Editing a nanobody against a YozE SAM-like domain

The target is a YozE SAM-like domain-containing protein from Bacteroidota, possibly a single domain of it.

Target sequence: MDSIVEVLNSIKQRPAMYIGRDSISCLKAFLDGWYFRNPTGVVDTDVMNKFQDWTEKKYSTKSSKSWSDILLYNSQDESKALELFFKDFDEFIDNHKLDG

Starting nanobody, numbered sequentially along the chain: QVQLVESGGGLVQAGGSLRLSCAASRSDSRLLFVGWYRQAPGKQRELVADITLFGKTNYADSVKGRFTIARDNAKNTAYLQMNSLKPEDTAVYYCNAVVLSEEMEDLWGQGTQVTVSS

Here is the predicted structure of the unmutated complex.
Amino acid sequence: MDSIVEVLNSIKQRPAMYIGRDSISCLKAFLDGWYFRNPTGVVDTDVMNKFQDWTEKKYSTKSSKSWSDILLYNSQDESKALELFFKDFDEFIDNHKLDG
Amino acid sequence: QVQLVESGGGLVQAGGSLRLSCAASRSDSRLLFVGWYRQAPGKQRELVADITLFGKTNYADSVKGRFTIARDNAKNTAYLQMNSLKPEDTAVYYCNAVVLSEEMEDLWGQGTQVTVSS
């Protein structure tokens, strides 16, 4: 898997296979590790930074919380926060289409 | 420069099928959100179907049950399978997508003609 799109689609379909359990904290740790070890050629690190900014705006937070902590706080459950992540990420992409 | 390339249009008899394809021109780009629109002569462009990054689909009422949108992330391609075609489906079909390369971009294809004869 060489792009964030492929990684996220795989995790959504089979979270236990890739991140061990239905947990937004496990997703965050997995993605942090994936980016750290991503050797070349993928320029989509900026996507997650933009998602961070978008999430801070959506939930009106100015704290230093990551998108995963923001969603976990708002869901109060690791599994529900993971579901919310995939919903919010789709919405984030859709909003980019409208804004151009 | 990333471009969207449509293919699969043409002339077909009523009741027939066509499959439209939409691909990004660069292998290092990724389709994030893909929609198909169509425009018949003298009409406004209308949404036909779209598919989100994570596979949620939406269809215009006029094509539900006949058309299927799908994506193949391994081939970085989206498809519109059009079955049970009717003369009123005649239009230029456009692919629209949010594409990720160095930046996220909202792009339109050049369009492909679909003509359904009675």
């Amino acid at each position: 898997m060489d792009s964030i799109v492929e990684v996220l689609n795989s995790i959504k379909q089979r979270p236990a296979m890739y991140i061990g359990r239905d947990s937004i904290s496990c997703l965050k740790a997995f993605l942090d590790g994936w980016y750290f070890r991503n050797p070349t050629g993928v320029v989509d690190t900026d996507v997650m930074n933009k998602f961070q900014d978008w999430t801070e705006k959506k939930y009106s937070t100015k704290s230093s919380k990551s998108w995963s902590d923001i969603l976990l706080y708002n869901s109060q459950d690791e599994s529900k926060a993971l579901e919310l992540f995939f919903k919010d990420f789709d919405e984030f992409i859709d909003n980019h289409k409208l804004d151009g | 420069q990333v471009q969207l390339v449509e293919s699969g249009g043409g002339l077909v008899q009523a009741g027939g099928s066509l499959r439209l394809s939409c691909a990004a021109s660069r292998s290092d780009s990724r389709l994030l959100f893909v929609g198909w629109y169509r425009q018949a002569p003298g009409k406004q462009r209308e949404l036909v179907a779209d598919i989100t990054l994570f596979g949620k689909t939406n269809y215009a009422d006029s094509v539900k049950g006949r058309f299927t949108i799908a994506r193949d992330n391994a081939k970085n391609t989206a498809y519109l399978q059009m079955n049970s075609l009717k003369p009123e489906d005649t239009a230029v079909y456009y692919c629209n997508a949010v594409v990720l390369s160095e930046e996220m971009e909202d792009l339109w294809g050049q369009g492909t003609q679909v003509t359904v004869s009675s």

Every structure and binding effect described here is a computational prediction, not a measurement.

Trial 1 changes the binder's Phe54 to His, in CDR2. The starting design, which is the first parent sequence, has no reliable placement on the target, so Phe54 has no known partners. As far as predicted binding goes, the edit is detrimental. The variant cannot be placed reliably either. Histidine is smaller and more polar than phenylalanine, but no contacts show whether that matters.

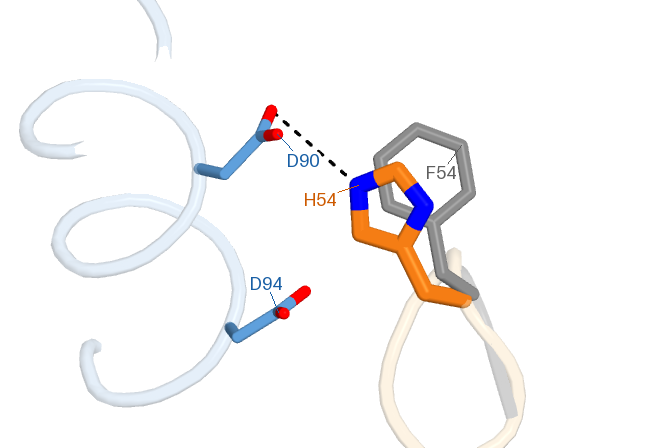
Phe54 to His near target Asp90 and Asp94, with the old binder laid onto the new pose; in close-ups the old side chain is gray, the new one orange and the target's residues blue. Throughout, dashed lines are the polar contacts of just the one model drawn; only those that persist from model to model count as bonds in the text.

Trial 2 changes Phe33 to Glu in CDR1, where the old ring likewise has no established contacts. The computed binding call is a loss. An aromatic surface gives way to a negative charge, but the complex remains too uncertain to reveal a cause.

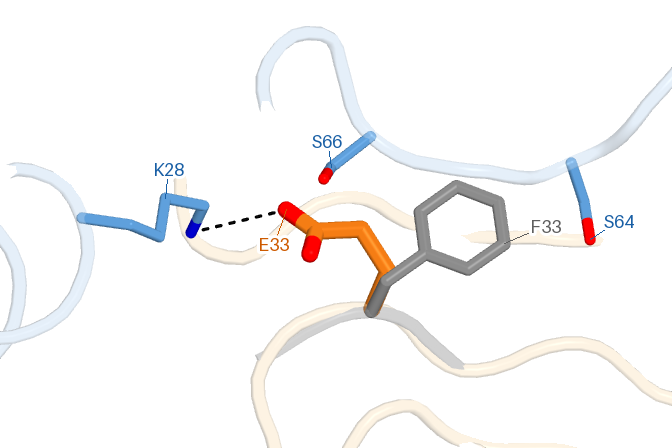
Phe33 to Glu with target Lys28, Ser64 and Ser66, the old binder laid onto the new pose.

Trial 3 changes the neighboring Leu32 to Val, again with no known partners for the old residue. The variant is predicted to be a worse binder than the parent sequence. Valine is hydrophobic too but has less reach, a difference that cannot yet be tied to any contact.

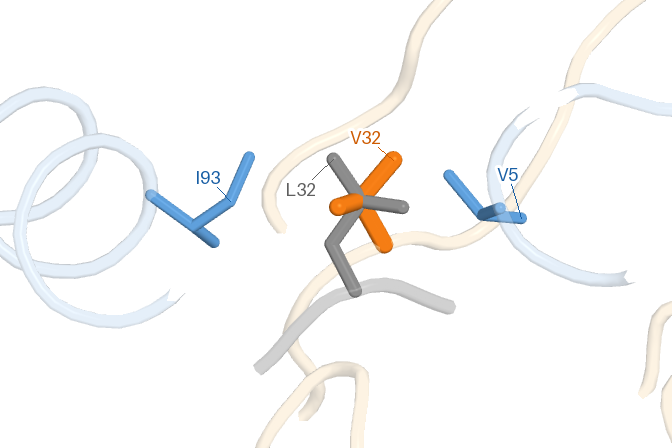
Leu32 to Val with target Val5 and Ile93.

Trial 4 changes Glu103 to Lys in CDR3, where what the glutamate touches is unknown. With this charge reversal, modelled binding gets worse. The binder still has no settled position, so the loss goes unexplained.

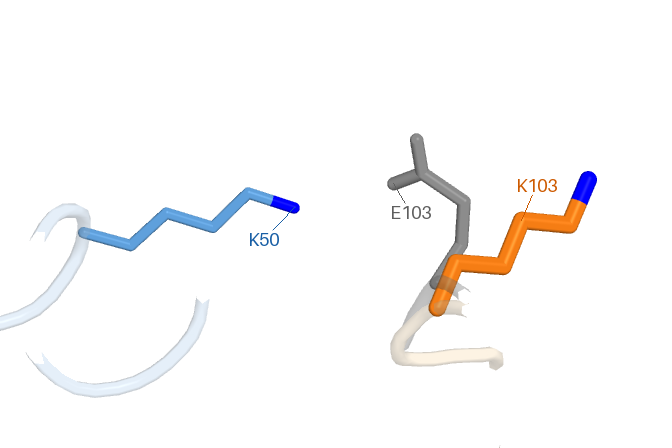
Glu103 to Lys with target Lys50.

Trial 5 changes Phe54 to Tyr, adding a hydroxyl to a ring whose surroundings are still undefined. For predicted binding, the edit is detrimental. No trustworthy complex emerges, though both of the more polar rings tried here have now fallen short of phenylalanine.

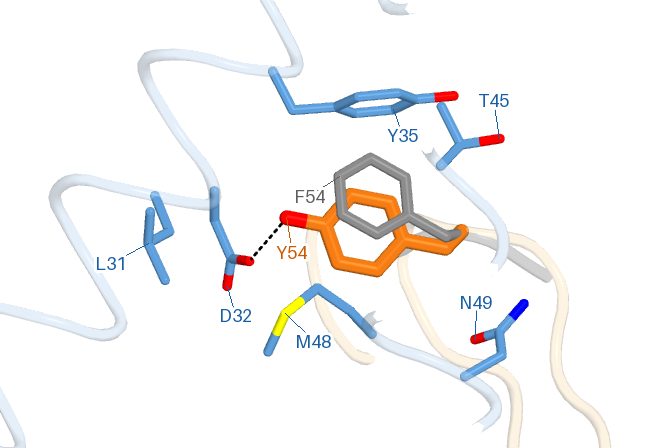
Phe54 to Tyr with target Leu31, Asp32, Tyr35, Thr45, Met48 and Asn49, the old binder laid onto the new pose.

Trial 6 changes Arg30 to Tyr in CDR1, where the arginine has no assigned partner. The computed call is essentially no change, and the arginine stays. Since neither version docks convincingly, the tie says little about what this position needs.

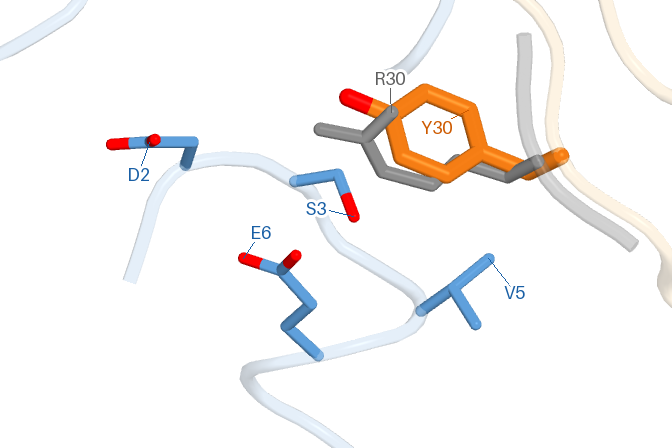
Arg30 to Tyr with target Asp2, Ser3, Val5 and Glu6.

Trial 7 changes Thr52 to Asp in CDR2, another position without defined contacts. This variant is expected to bind less well than the parent sequence. Its placement is also unresolved, leaving no structural account of why a charge fares worse than the neutral threonine.

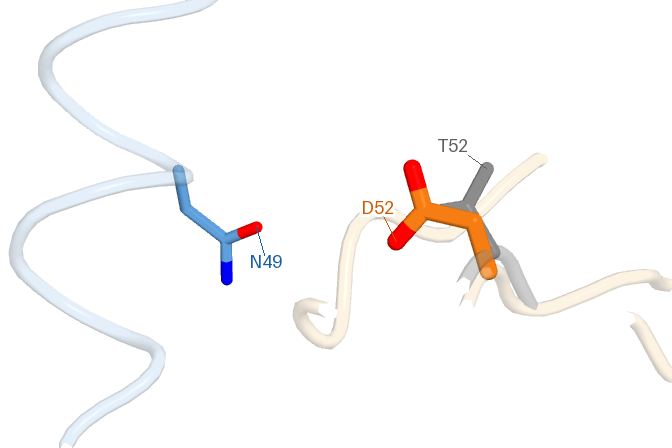
Thr52 to Asp with target Asn49, the old binder laid onto the new pose.

Trial 8 changes Phe33 to Tyr, at a CDR1 ring that still has no known partners. Here predicted binding gets better, and the variant becomes the parent sequence. The binder now takes a credible position, with Tyr33 resting against target Lys97. Tyrosine keeps the ring that glutamate lacked and adds a polar tip, which plausibly suits a lysine's hydrocarbon stem and charged end. That contact alone may not explain why the whole complex settles.

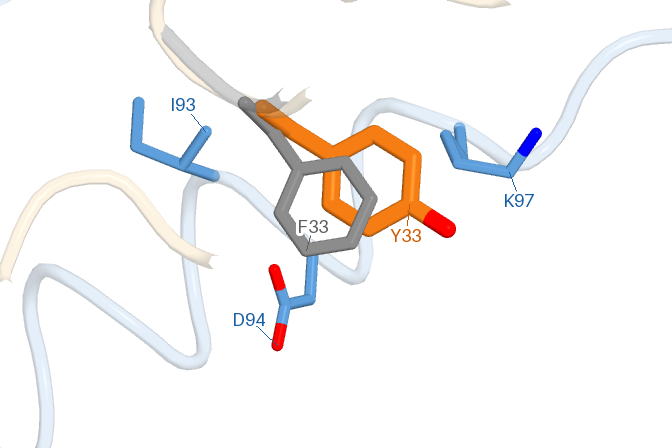
Phe33 to Tyr with target Ile93, Asp94 and Lys97.

Trial 9 changes Phe54 to Tyr in the new parent sequence. Phe54 now nestles among target Leu8, Asn9, Lys12, Phe86, Phe89 and Asp90, with a backbone hydrogen bond to Asp90. As far as modelled binding goes, the edit is strongly detrimental. The binder loses its defined position. The likely reason is that this snug, substantially hydrophobic pocket has neither room nor a suitable partner for the hydroxyl.

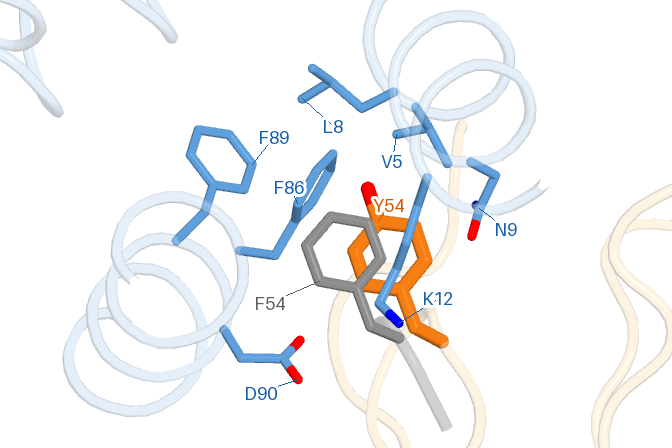
Phe54 to Tyr among target Val5, Leu8, Asn9, Lys12, Phe86, Phe89 and Asp90, the variant laid onto the earlier design's pose.

Trial 10 changes Lys56 to Arg in CDR2, where the lysine makes no consistent contact with the target. The predicted binding call is about even, so the edit is not carried forward. Arg56 forms a salt bridge with target Asp94, while binder Val98 loses touch with target His96. The two may cancel, or the salt bridge may be worth little, as is common for charges exposed to water.

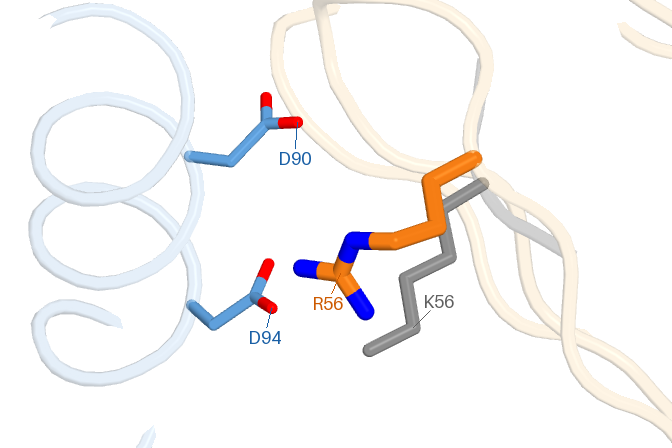
Lys56 to Arg with target Asp90 and Asp94.

Trial 11 changes Leu32 to Phe. The leucine lies against target Val5 and Ile93, both hydrophobic helix residues. The variant is predicted to be a far worse binder than the parent sequence. It no longer docks reliably, perhaps because the rigid ring is too bulky for the gap. Together with the earlier loss for the smaller valine, this suggests that leucine's size and shape matter as well as its hydrophobicity.

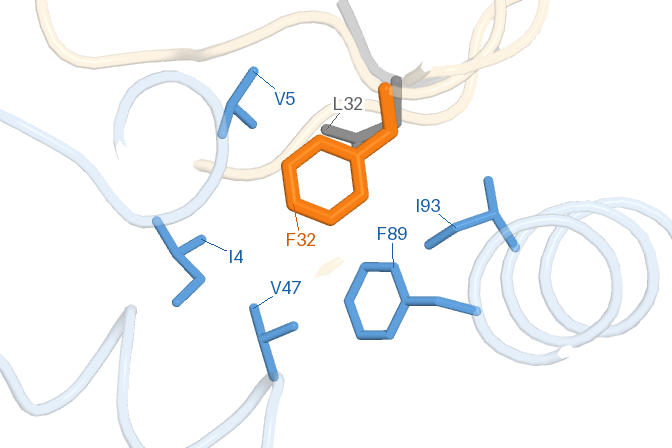
Leu32 to Phe with target Ile4, Val5, Val47, Phe89 and Ile93.

Trial 12 changes Arg30 to Tyr, now that the arginine forms salt bridges with target Asp2 and Glu6 and leans on Val5. This time computed binding gets much worse. The complex becomes uncertain, probably because tyrosine cannot supply the positive charge that complements this acidic patch. The same edit was neutral in trial 6, when there was no settled interface to disrupt, so an edit's effect can depend on the sequence around it.

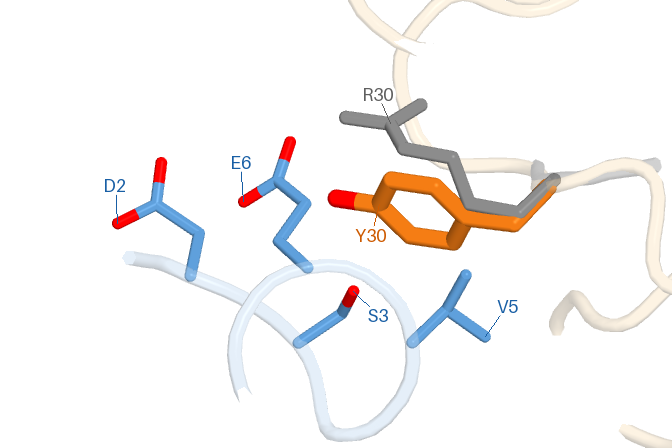
Arg30 to Tyr with target Asp2, Ser3, Val5 and Glu6.

Trial 13 changes Phe54 to Gln, replacing the ring held in the pocket around target Leu8, Phe86 and Phe89. In terms of predicted binding, the edit is highly detrimental. The variant has no dependable placement. A flexible polar amide presumably cannot match the ring's flat nonpolar surface, and it is costly to bury without hydrogen bond partners.

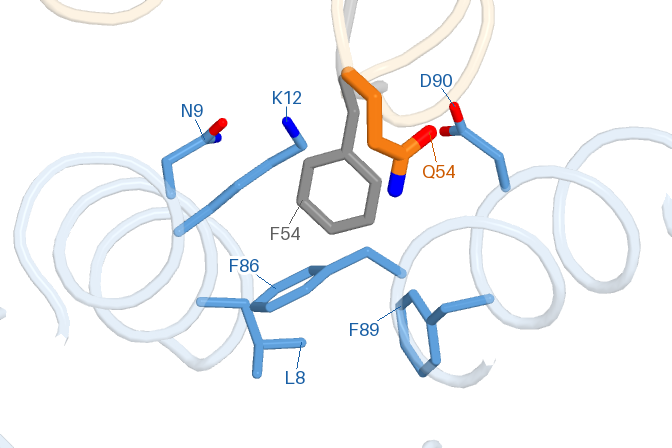
Phe54 to Gln among target Leu8, Asn9, Lys12, Phe86, Phe89 and Asp90, the variant laid onto the earlier design's pose.

Trial 14 changes Asp106 to Asn in CDR3, where the aspartate touches target Lys97. The modelled binding call is a gain, and Asn106 joins Tyr33 in the parent sequence. The asparagine hydrogen bonds to the backbone of target His96 and contacts target Leu98. The gain comes despite the loss of hydrogen bonds from the backbone of binder Leu53 to target Asp90 and from binder Asn96 to target Lys97. Asparagine is about the size of aspartate but can donate a hydrogen bond, which likely lets it engage a backbone carbonyl that a carboxylate would repel.

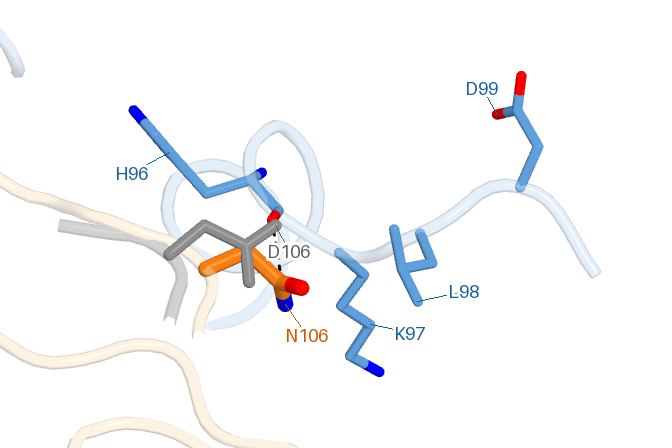
Asp106 to Asn with target His96, Lys97, Leu98 and Asp99.

Trial 15 changes Phe54 to Tyr in this updated background, where the ring still sits among target Leu8, Asn9, Lys12, Phe86, Phe89 and Asp90. The variant is expected to bind far less well than the parent sequence. Once more its position becomes indeterminate. The improvement in CDR3 apparently does nothing to make this pocket accept a hydroxyl.

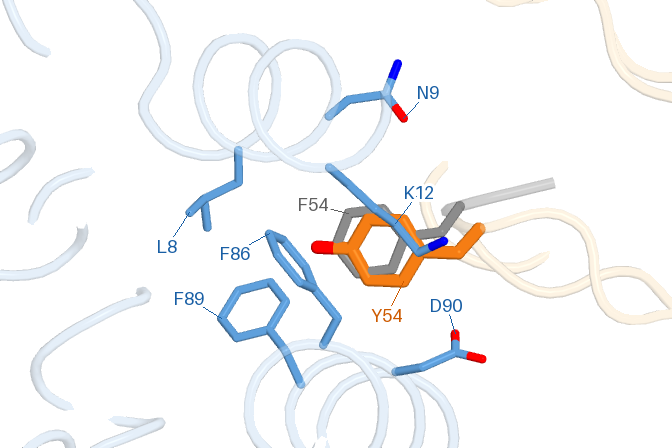
Phe54 to Tyr among target Leu8, Asn9, Lys12, Phe86, Phe89 and Asp90.

Trial 16 changes Leu53 to Ile in CDR2, where the leucine touches target Val5 and Phe89. With this edit, predicted binding gets much better, and Ile53 is carried forward. It keeps both partners, reaches target Ile93, and makes a backbone hydrogen bond to target Asn9. Elsewhere, binder Arg30 gains a salt bridge with target Asp44, while binder Phe54 loses contact with Asn9 and binder Leu100 with Asp44. Isoleucine has the same atoms as leucine but branches closer to the backbone, which may fit this hydrophobic patch better and adjust how the whole binder sits.

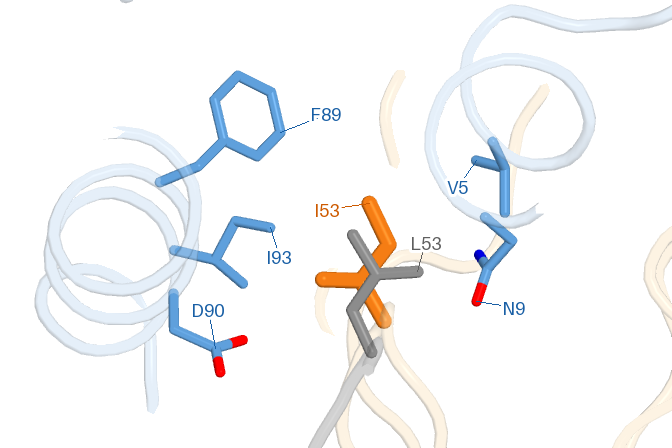
Leu53 to Ile with target Val5, Asn9, Phe89, Asp90 and Ile93.

Trial 17 changes Arg30 to Gly. The arginine now rests on target Ser3 and pairs with Asp44. For computed binding, the edit is strongly detrimental. Gly30 makes no lasting contact, and the rest of the interface shifts. Binder Ile53 and Val98 both lose target Ile93, and binder Leu100 trades target Val43 for Asp44. A new salt bridge from binder Asp50 to target Lys97 and a contact from binder Met104 to target Val47 do not compensate. As with tyrosine in trial 12, the missing positive charge is a likely cause, and glycine may also loosen the loop.

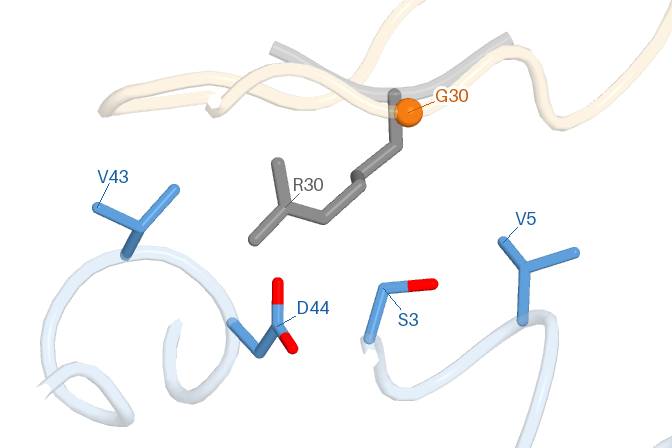
Arg30 to Gly with target Ser3, Val5, Val43 and Asp44.

Trial 18 changes Asn106 to Gln. The asparagine hydrogen bonds to the backbone of target His96 and lies beside Leu98. The predicted binding call is a large loss. Gln106 instead touches target Lys97 and bonds to its backbone. Binder Thr52 gains contact and a hydrogen bond with target Asp90, but Arg30 loses its salt bridge to target Asp44 and Ile53 loses target Ile93. The amide is the same, so the extra methylene probably moves it out of register and disturbs the binder's seating. This position seems to need both a donor and a short reach.

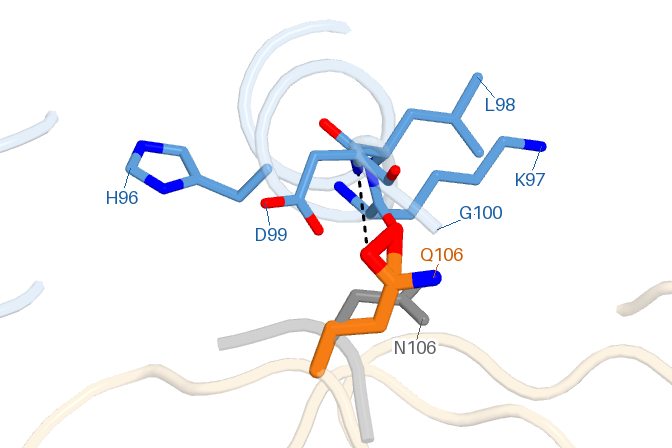
Asn106 to Gln with target His96, Lys97, Leu98, Asp99 and Gly100.

Trial 19 changes Phe54 to Leu, where the ring contacts target Leu8, Lys12, Phe86, Phe89 and Asp90. The variant is predicted to be a far worse binder than the parent sequence. It cannot be placed with any certainty. Leucine is nonpolar, so hydrophobicity alone appears insufficient. Along with the results for histidine, tyrosine and glutamine, this points to a pocket that favors a full-sized aromatic ring without polar groups.

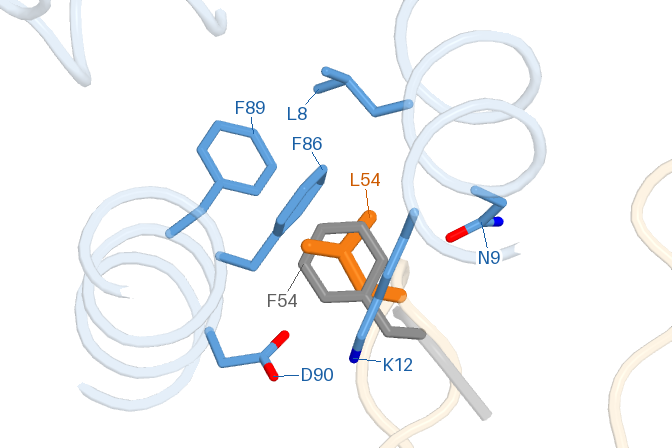
Phe54 to Leu among target Leu8, Asn9, Lys12, Phe86, Phe89 and Asp90.

The best design overall is the one from trial 16, carrying Phe33 to Tyr, Leu53 to Ile and Asp106 to Asn. It is predicted to bind far better than the starting design, and its interface is modelled with confidence.

Final sequence: QVQLVESGGGLVQAGGSLRLSCAASRSDSRLLYVGWYRQAPGKQRELVADITIFGKTNYADSVKGRFTIARDNAKNTAYLQMNSLKPEDTAVYYCNAVVLSEEMENLWGQGTQVTVSS

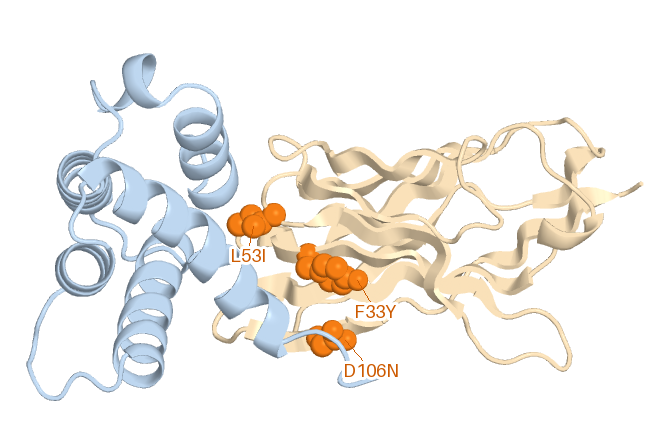
The whole final complex, with the target pale blue, the binder pale orange and the side chains that differ from the start as orange spheres.

The predictions favor a binder that covers the target's hydrophobic helical surface with closely fitted side chains. Phenylalanine is preferred at binder position 54, in the pocket formed by target Leu8, Lys12, Phe86, Phe89 and Asp90. Isoleucine at 53 covers target Val5, Phe89 and Ile93, and leucine at 32 also meets Ile93. In CDR3, Val98, Leu100 and Met104 extend the contact across target Val43, Val47, Lys50, Phe92, Ile93 and His96, while framework Tyr37 and Trp108 meet target Leu98, though none of these binder residues was varied.

Around that core, the predictions favor arginine at binder position 30 near the target's acidic residues, tyrosine at 33 against target Lys97, and asparagine's short amide at 106 for the backbone of target His96. They disfavor polar or smaller replacements at 54, resizing Leu32, removing the charge at 30, an acid at 33, and lengthening the amide at 106. An added salt bridge, as at 56, does not by itself improve predicted binding. The edits this target rewards in the models are small adjustments of shape and polarity that suit the interface as a whole.